The surface this nanobody covers on glutaredoxin from Marinococcus luteus is made of one face of a helix and the loops around it, with hydrophobic side chains lying among charged ones.

Target sequence: MVTLYTIDGCQDCWHWREMLEKNHISFREKNLFTDKQAVNDLLASIGEVKAPVLLCRKKQIPLSSVLASHC

Starting nanobody: QVKLEESGGGLVQAGGSLRLSCAASERLPDRYVLAWFRQAPGAEREFVAVILLGSGATYYADSVKGRFTISRDNAKVTVYLQMNNLKREDTAVYFCAVTSSFFSVSREEEYRYWGQGTQVTVSS

Computed backbone of the complex, before any changes:
Amino acid sequence: MVTLYTIDGCQDCWHWREMLEKNHISFREKNLFTDKQAVNDLLASIGEVKAPVLLCRKKQIPLSSVLASHC
Amino acid sequence: QVKLEESGGGLVQAGGSLRLSCAASERLPDRYVLAWFRQAPGAEREFVAVILLGSGATYYADSVKGRFTISRDNAKVTVYLQMNNLKREDTAVYFCAVTSSFFSVSREEEYRYWGQGTQVTVSS
Repeated sequence: MVTLYTIDGCQDCWHWREMLEKNHISFREKNLFTDKQAVNDLLASIGEVKAPVLLCRKKQIPLSSVLASHC
Repeated sequence: QVKLEESGGGLVQAGGSLRLSCAASERLPDRYVLAWFRQAPGAEREFVAVILLGSGATYYADSVKGRFTISRDNAKVTVYLQMNNLKREDTAVYFCAVTSSFFSVSREEEYRYWGQGTQVTVSS
């Protein structure tokens, strides 16, 4: 399961979401402003808080790799 | 539009504690993040701590983890930085800053509104 981490009003977050949907990629979305666990996920996985981020198996993965079904 | 005012700085002995306040001119929306940065003499400004106002989640630079705590009041008008077990290397001007848009919360370039700073000096 791929998880997309986003914030409100983020143009890149919207673009990444659109690309995942267009390519029929199953994903979960977590918003950093409303979900405290989302921030904890990023700290545990990559040691910093940023958006957008894609995690696969608790590891940051590029959008291009997700679109190529490498998760 | 948002004005920020830091207070609570001063002179403190090593091992001591200090509590900084960042007061906003208006209540900050839940989509804002507020961070503390600091700048020692002759150094670049560095990230200290951040709170995401909507979720209450916090994140700290490694150099202050376990010693500093960022928190907010219920009205989200004032954010605090509790600094414990202060060391000489914590001597700096401390700035609060806010933004509602970012790639990374620890990068100073992301923050739109800044306070003027408050001096913290740790003596031996």

All structures and binding outcomes here are computed predictions about the interface, and none has been tested by experiment. Numbering runs sequentially along each chain rather than by an antibody scheme.

In the starting model, R31 and V33 of CDR1 rest against target F33. In CDR2, L52 meets target L32, S55 lies by target K36 and shares a backbone hydrogen bond with F33, A57 sits on target V39, and Y59 covers target L43 and V49. In CDR3, F102 touches target I7 and F33, while F103 and V105 pair their backbones with target A51 and V49. Each candidate is made from the best design so far, the reference, and compared with it.

The first candidate, F102Y+F103Q, is expected to reduce affinity. It has no reliable pose, so only the old contacts can guide us. Tyrosine adds a hydroxyl to a ring lying against target I7 and F33, and glutamine removes the ring beside target A51. Either could make CDR3 too polar for this patch.

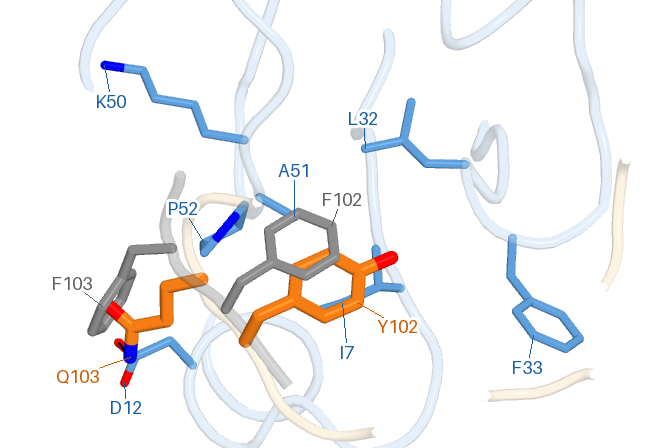
F102Y+F103Q near target I7, F33 and A51, with old side chains in gray, new ones in orange and target residues in blue. In every panel, a dashed line is a polar contact in that particular model; the text counts only contacts that most of the models share.

With G56D+F103Y, predicted binding is improved, and this becomes the reference. The contacts do not show why: D56 in CDR2 only grazes target K36, as glycine did, and Y103 keeps the backbone bond to target A51. An acid near the lysine may help, as may a hydroxyl on the retained ring.

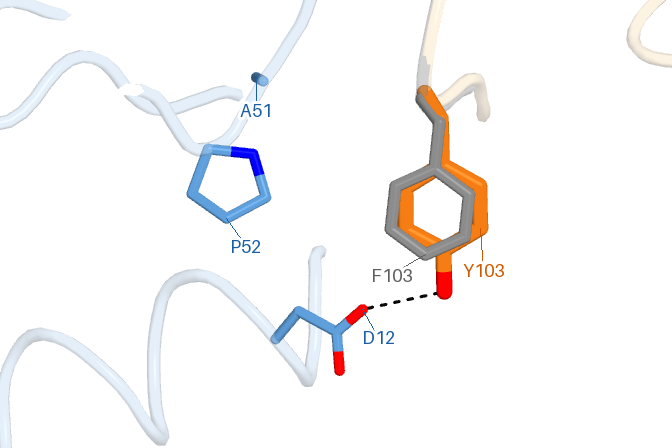
F103Y beside target D12, A51 and P52.

S100Q+Y103D, both in CDR3, reduces predicted binding. The model cannot place this nanobody with confidence. S100 had only brushed target D8, so little contact is at stake there. Aspartate at 103 trades a ring for a negative charge near target D12, a plausible cost, though the longer glutamine could also contribute.

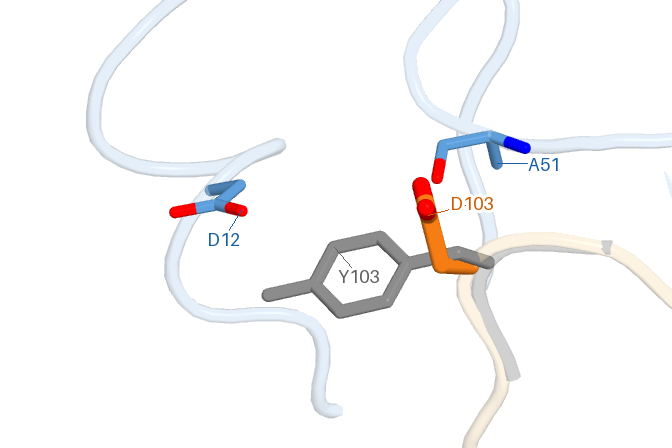
Y103D with target D12 and A51.

R31Y+Y59D is expected to reduce affinity greatly, and no dependable pose emerges. Y59 had covered target L43 and V49 while hydrogen bonding to the backbone of G47, and a short, charged aspartate seems a poor partner for those aliphatic side chains. What tyrosine does in place of R31 against target F33 cannot be separated out.

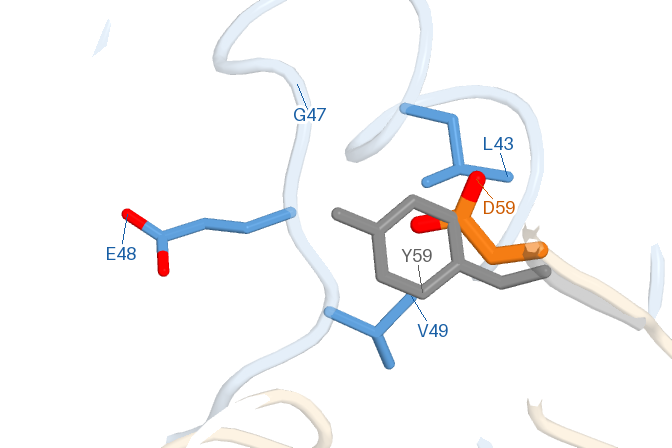
Y59D facing target L43, G47, E48 and V49.

For Y59N+Y103F, predicted binding is essentially unchanged, and the reference stays. N59 still touches target L43 but gives up V49 and the bond to G47. F103 keeps its backbone bond and now lies against target K50 and A51. Either the loss and gain offset each other, or the tyrosine's extra reach at 59 matters little.

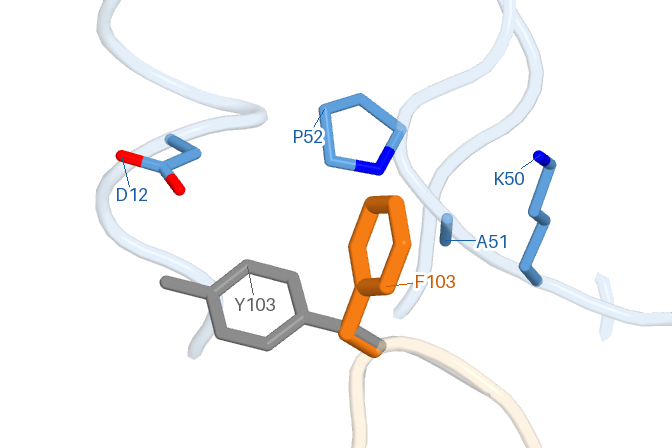
Y103F among target D12, K50, A51 and P52.

V33M+A57I sharply reduces predicted binding, leaving no trustworthy model of the complex. Both mutations enlarge small side chains that already meet the target, binder V33 at target F33 and binder A57 at V39 on the target helix. Crowding at either site is a reasonable guess.

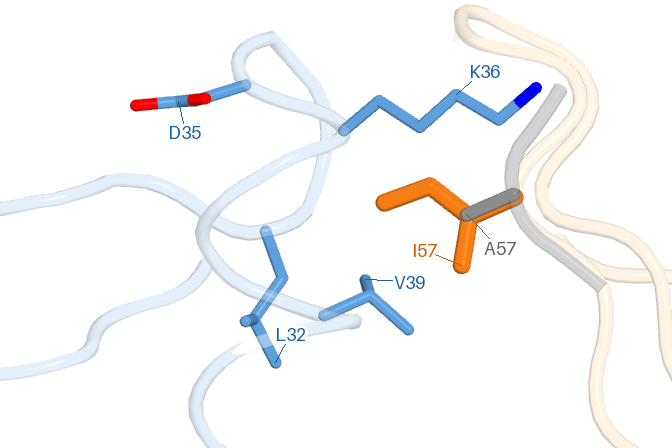
A57I, laid onto the earlier design's pose, near target L32, D35, K36 and V39.

With A57K+S104K, affinity is expected to fall steeply, and the placement is uncertain. Lysine at 57 puts a long, charged chain where a methyl group met target V39, close to target K36. At 104 it replaces a serine that skimmed target E48, V49 and K50. Bulk and nearby positive charges may outweigh any attraction to E48.

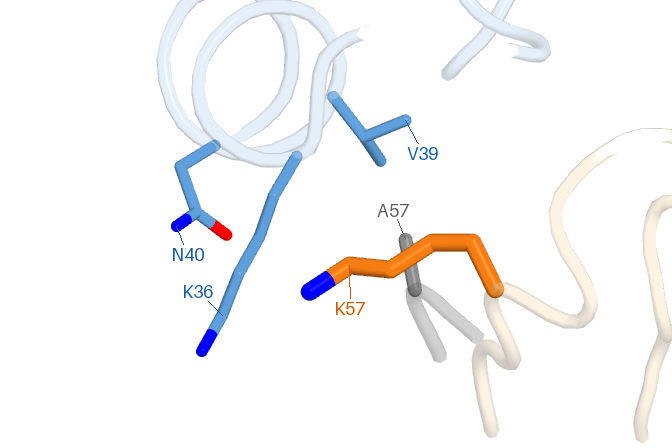
A57K beside target K36, V39 and N40.

Y59F+Y103D reduces predicted binding. Here there is a pose to inspect. F59 lies along target L43, G47, E48 and V49, but without a hydroxyl it loses the bond to G47. D103 keeps its backbone bond to target A51 while bringing its carboxylate close to target D12. That supports the idea of repulsion between the two acids, although the change at 59 may share the blame.

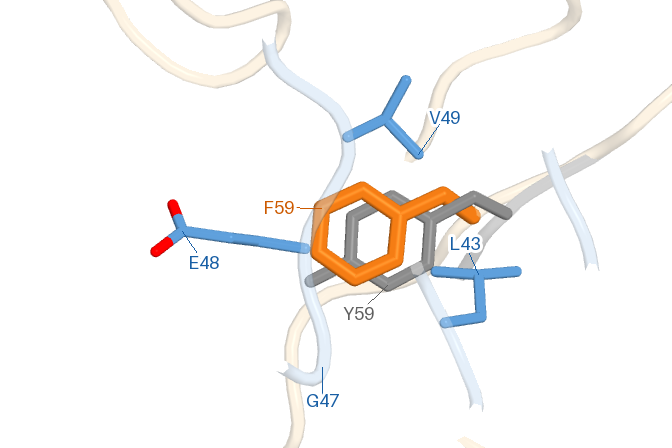
Y59F against target L43, G47, E48 and V49.

Y103Q+V105M is expected to reduce affinity by a large margin, with no convincing pose. These two residues pair CDR3 with the backbone of target A51 and V49. Side chains do not make those bonds, but a ring at 103 and a compact, branched valine against target V49 may hold the backbone in position better than two flexible replacements.

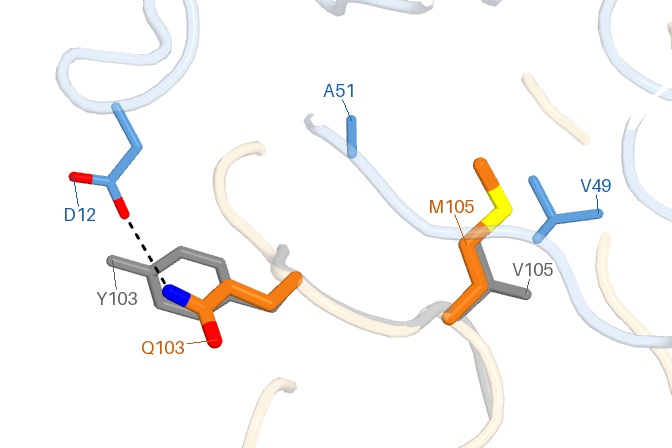
Y103Q+V105M with target D12, V49 and A51.

For F102P+S104D, predicted binding is much reduced, and the complex is unresolved. Proline removes the ring that touched target I7 and F33 and constrains the backbone just ahead of the paired stretch of CDR3. Aspartate at 104 adds charge near both E48 and K50 of the target, so its effect is harder to anticipate.

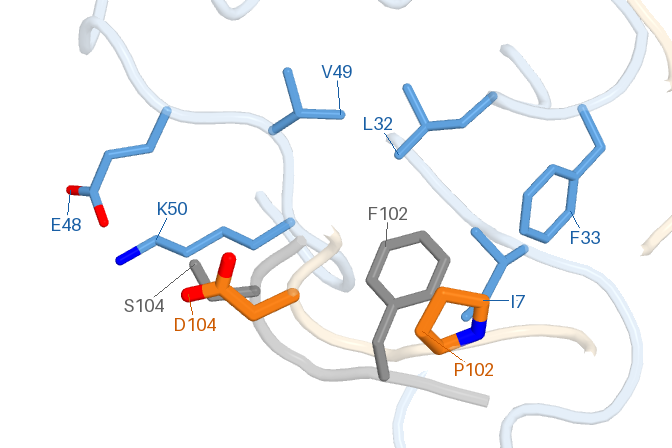
F102P+S104D near target I7, F33, E48 and K50.

R31K+S100L lowers the expected affinity. Lysine keeps the positive charge at 31 but lies against target D8 instead of F33, and L100 finds no lasting partner where serine had brushed D8. Less cover for target F33, or a hydrophobic leucine with nothing on the target to cover, could account for the decline.

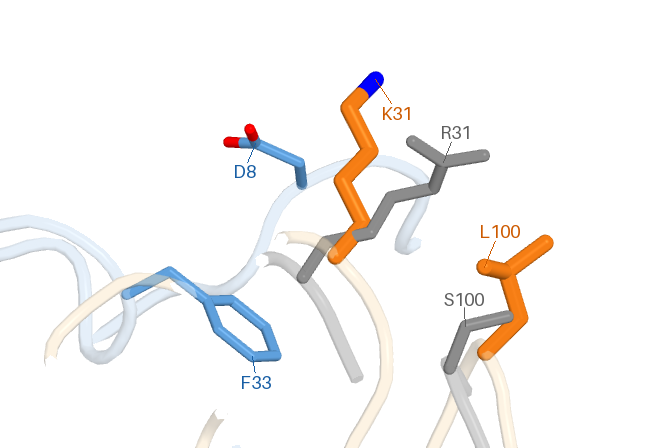
R31K+S100L with target D8 and F33.

R31N+Y59H is expected to enhance affinity, and both mutations join G56D and F103Y in the reference. The contacts do not explain the gain. N31 only grazes target F33, where arginine had rested, and H59 retains target L43 and V49 but loses the bond to G47. That bond, at least, appears dispensable.

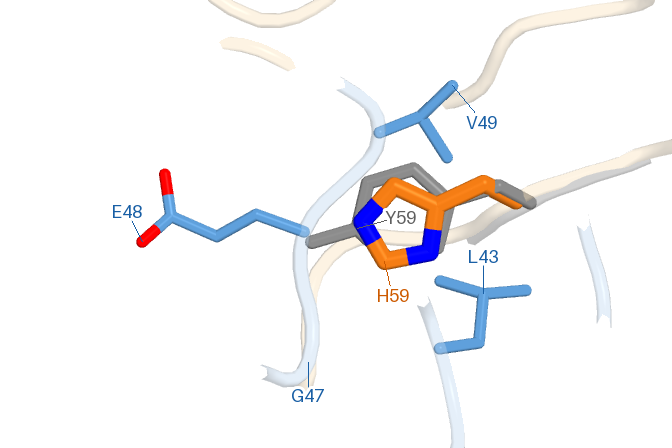
Y59H facing target L43, G47, E48 and V49.

With N31E+F102P, predicted binding drops heavily, and no pose can be trusted. Proline at 102 has now fared badly with two different partners, which points toward the loss of the ring at target I7 and F33 or a distorted loop. Glutamate at 31 may add a penalty of its own near target D8.

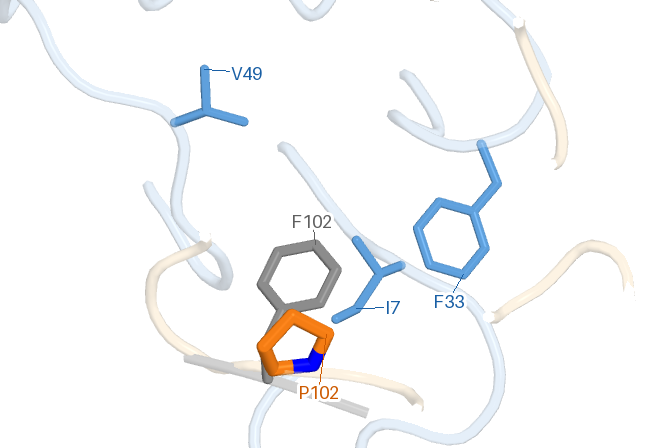
F102P beside target I7, F33 and V49.

H59W+Y103E greatly reduces predicted binding, and the nanobody finds no secure placement. Glutamate again replaces the ring at 103 with an acid near target D12. Tryptophan may also be too broad for the spot histidine occupied on target L43 and V49.

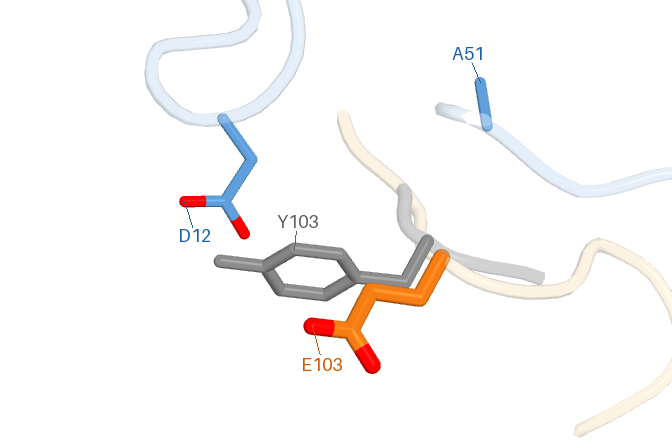
Y103E with target D12 and A51.

D30E+S55R is expected to reduce affinity. Position 30 in CDR1 only skims target F33 with either acid. In the reference, S55 hydrogen bonds to the backbones of target L32 and F33. Arginine loses both bonds and, although it lies along target F33, T34 and K36, brings its positive charge close to that lysine. Position 55 is therefore the likelier cause.

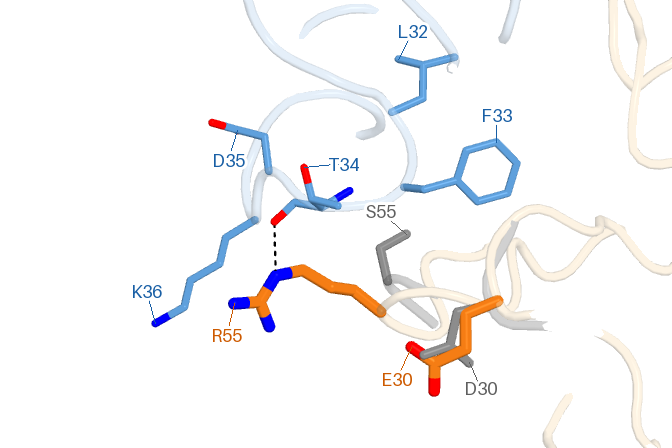
S55R+D30E around target L32, F33, T34, D35 and K36.

With N31Q+S104T, predicted binding is greatly improved, making this the reference. Glutamine, one methylene longer than asparagine, settles against target D8 and F33. Threonine adds a methyl group and rests on target E48 and K50, which serine had only skimmed. Elsewhere, S55 gains target T34, F102 reaches target V49, and S106 hydrogen bonds to target E48. A branched residue at 104 may steady the extended stretch of CDR3, but the gain belongs to the pair.

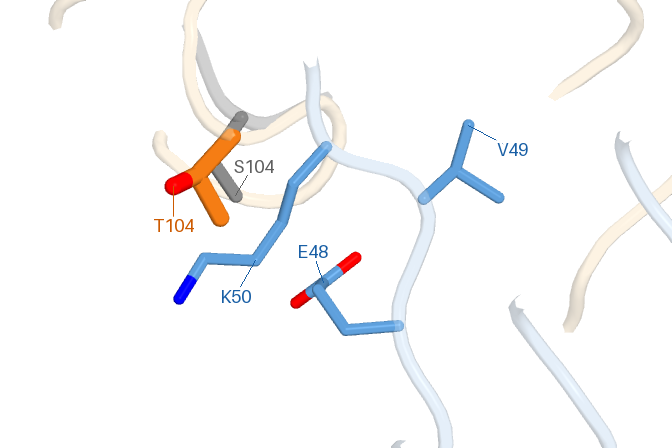
S104T against target E48, V49 and K50.

Q31N+H59Y reduces predicted binding, for reasons the contacts do not reveal. N31 still meets target D8 and F33, and Y59 recovers the bond to target G47 and adds one to E48. S55 and F102 even pick up target F33 and L32, respectively. A richer set of contacts need not mean a better predicted interface.

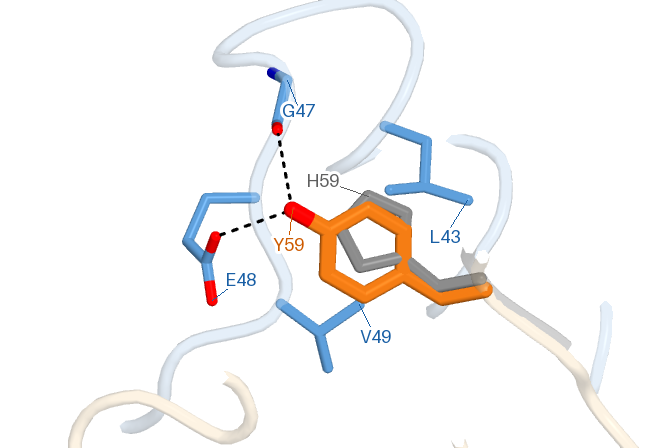
H59Y beside target L43, G47, E48 and V49.

S55R+H59Y is expected to reduce affinity severely, and it yields no credible pose. Arginine presumably again disrupts the bonds that serine makes to target L32 and F33 and repels target K36. Tyrosine in place of H59, over target L43 and V49, also featured in the previous decline and may compound the damage.

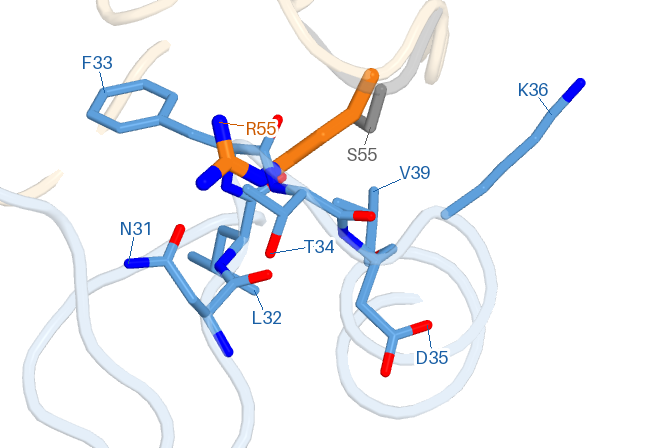
S55R, laid onto the earlier design's pose, near target L32, F33, T34 and K36.

The best design overall is the reference established by N31Q+S104T. Relative to the start it carries R31Q+G56D+Y59H+F103Y+S104T, and its predicted binding is greatly improved, with a confidently modelled interface.

Final nanobody: QVKLEESGGGLVQAGGSLRLSCAASERLPDQYVLAWFRQAPGAEREFVAVILLGSDATHYADSVKGRFTISRDNAKVTVYLQMNNLKREDTAVYFCAVTSSFYTVSREEEYRYWGQGTQVTVSS

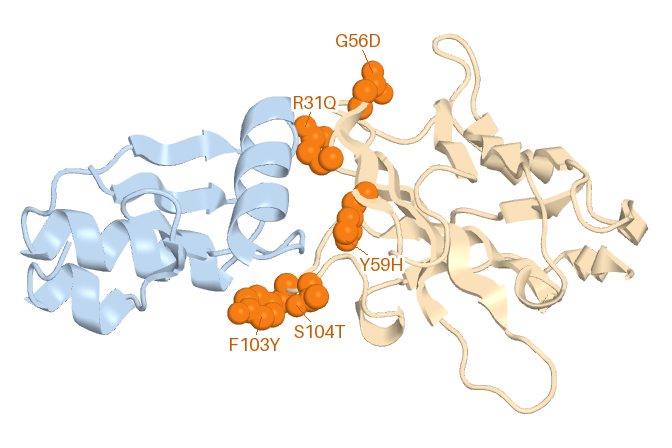
The whole final complex, with the target in pale blue, the binder in pale orange and side chains that differ from the start as orange spheres.

The predictions favor a binder whose CDR3 runs along the target loop from E48 to P52, with binder positions 103 and 105 bonded to its backbone. They favor phenylalanine at 102, against target I7, F33, V49 and K50, and an aromatic ring at 103, where tyrosine covers target K50, A51 and P52. Threonine at 104, valine at 105 and a serine at 106 that bonds to target E48 complete this stretch.

In CDR2, the preference is for small residues close to the target: serine at 55 to bond with the backbone of target L32 and F33, and alanine at 57 against the helix. Binder L52 covers target L32, and aspartate is accommodated at 56. Histidine at 59 suits target L43 and V49 without needing a bond to G47. In CDR1, the favored residue at 31 is glutamine, neutral and long enough to span target D8 and F33.

The predictions argue against acids or glutamine at 103, proline at 102, arginine at 55, bulky residues at 57, and aspartate or tryptophan at 59. Because every mutation came with a partner, these preferences are inferences, firmest where the same kind of change fares poorly in different company, as at binder positions 55, 57, 102 and 103.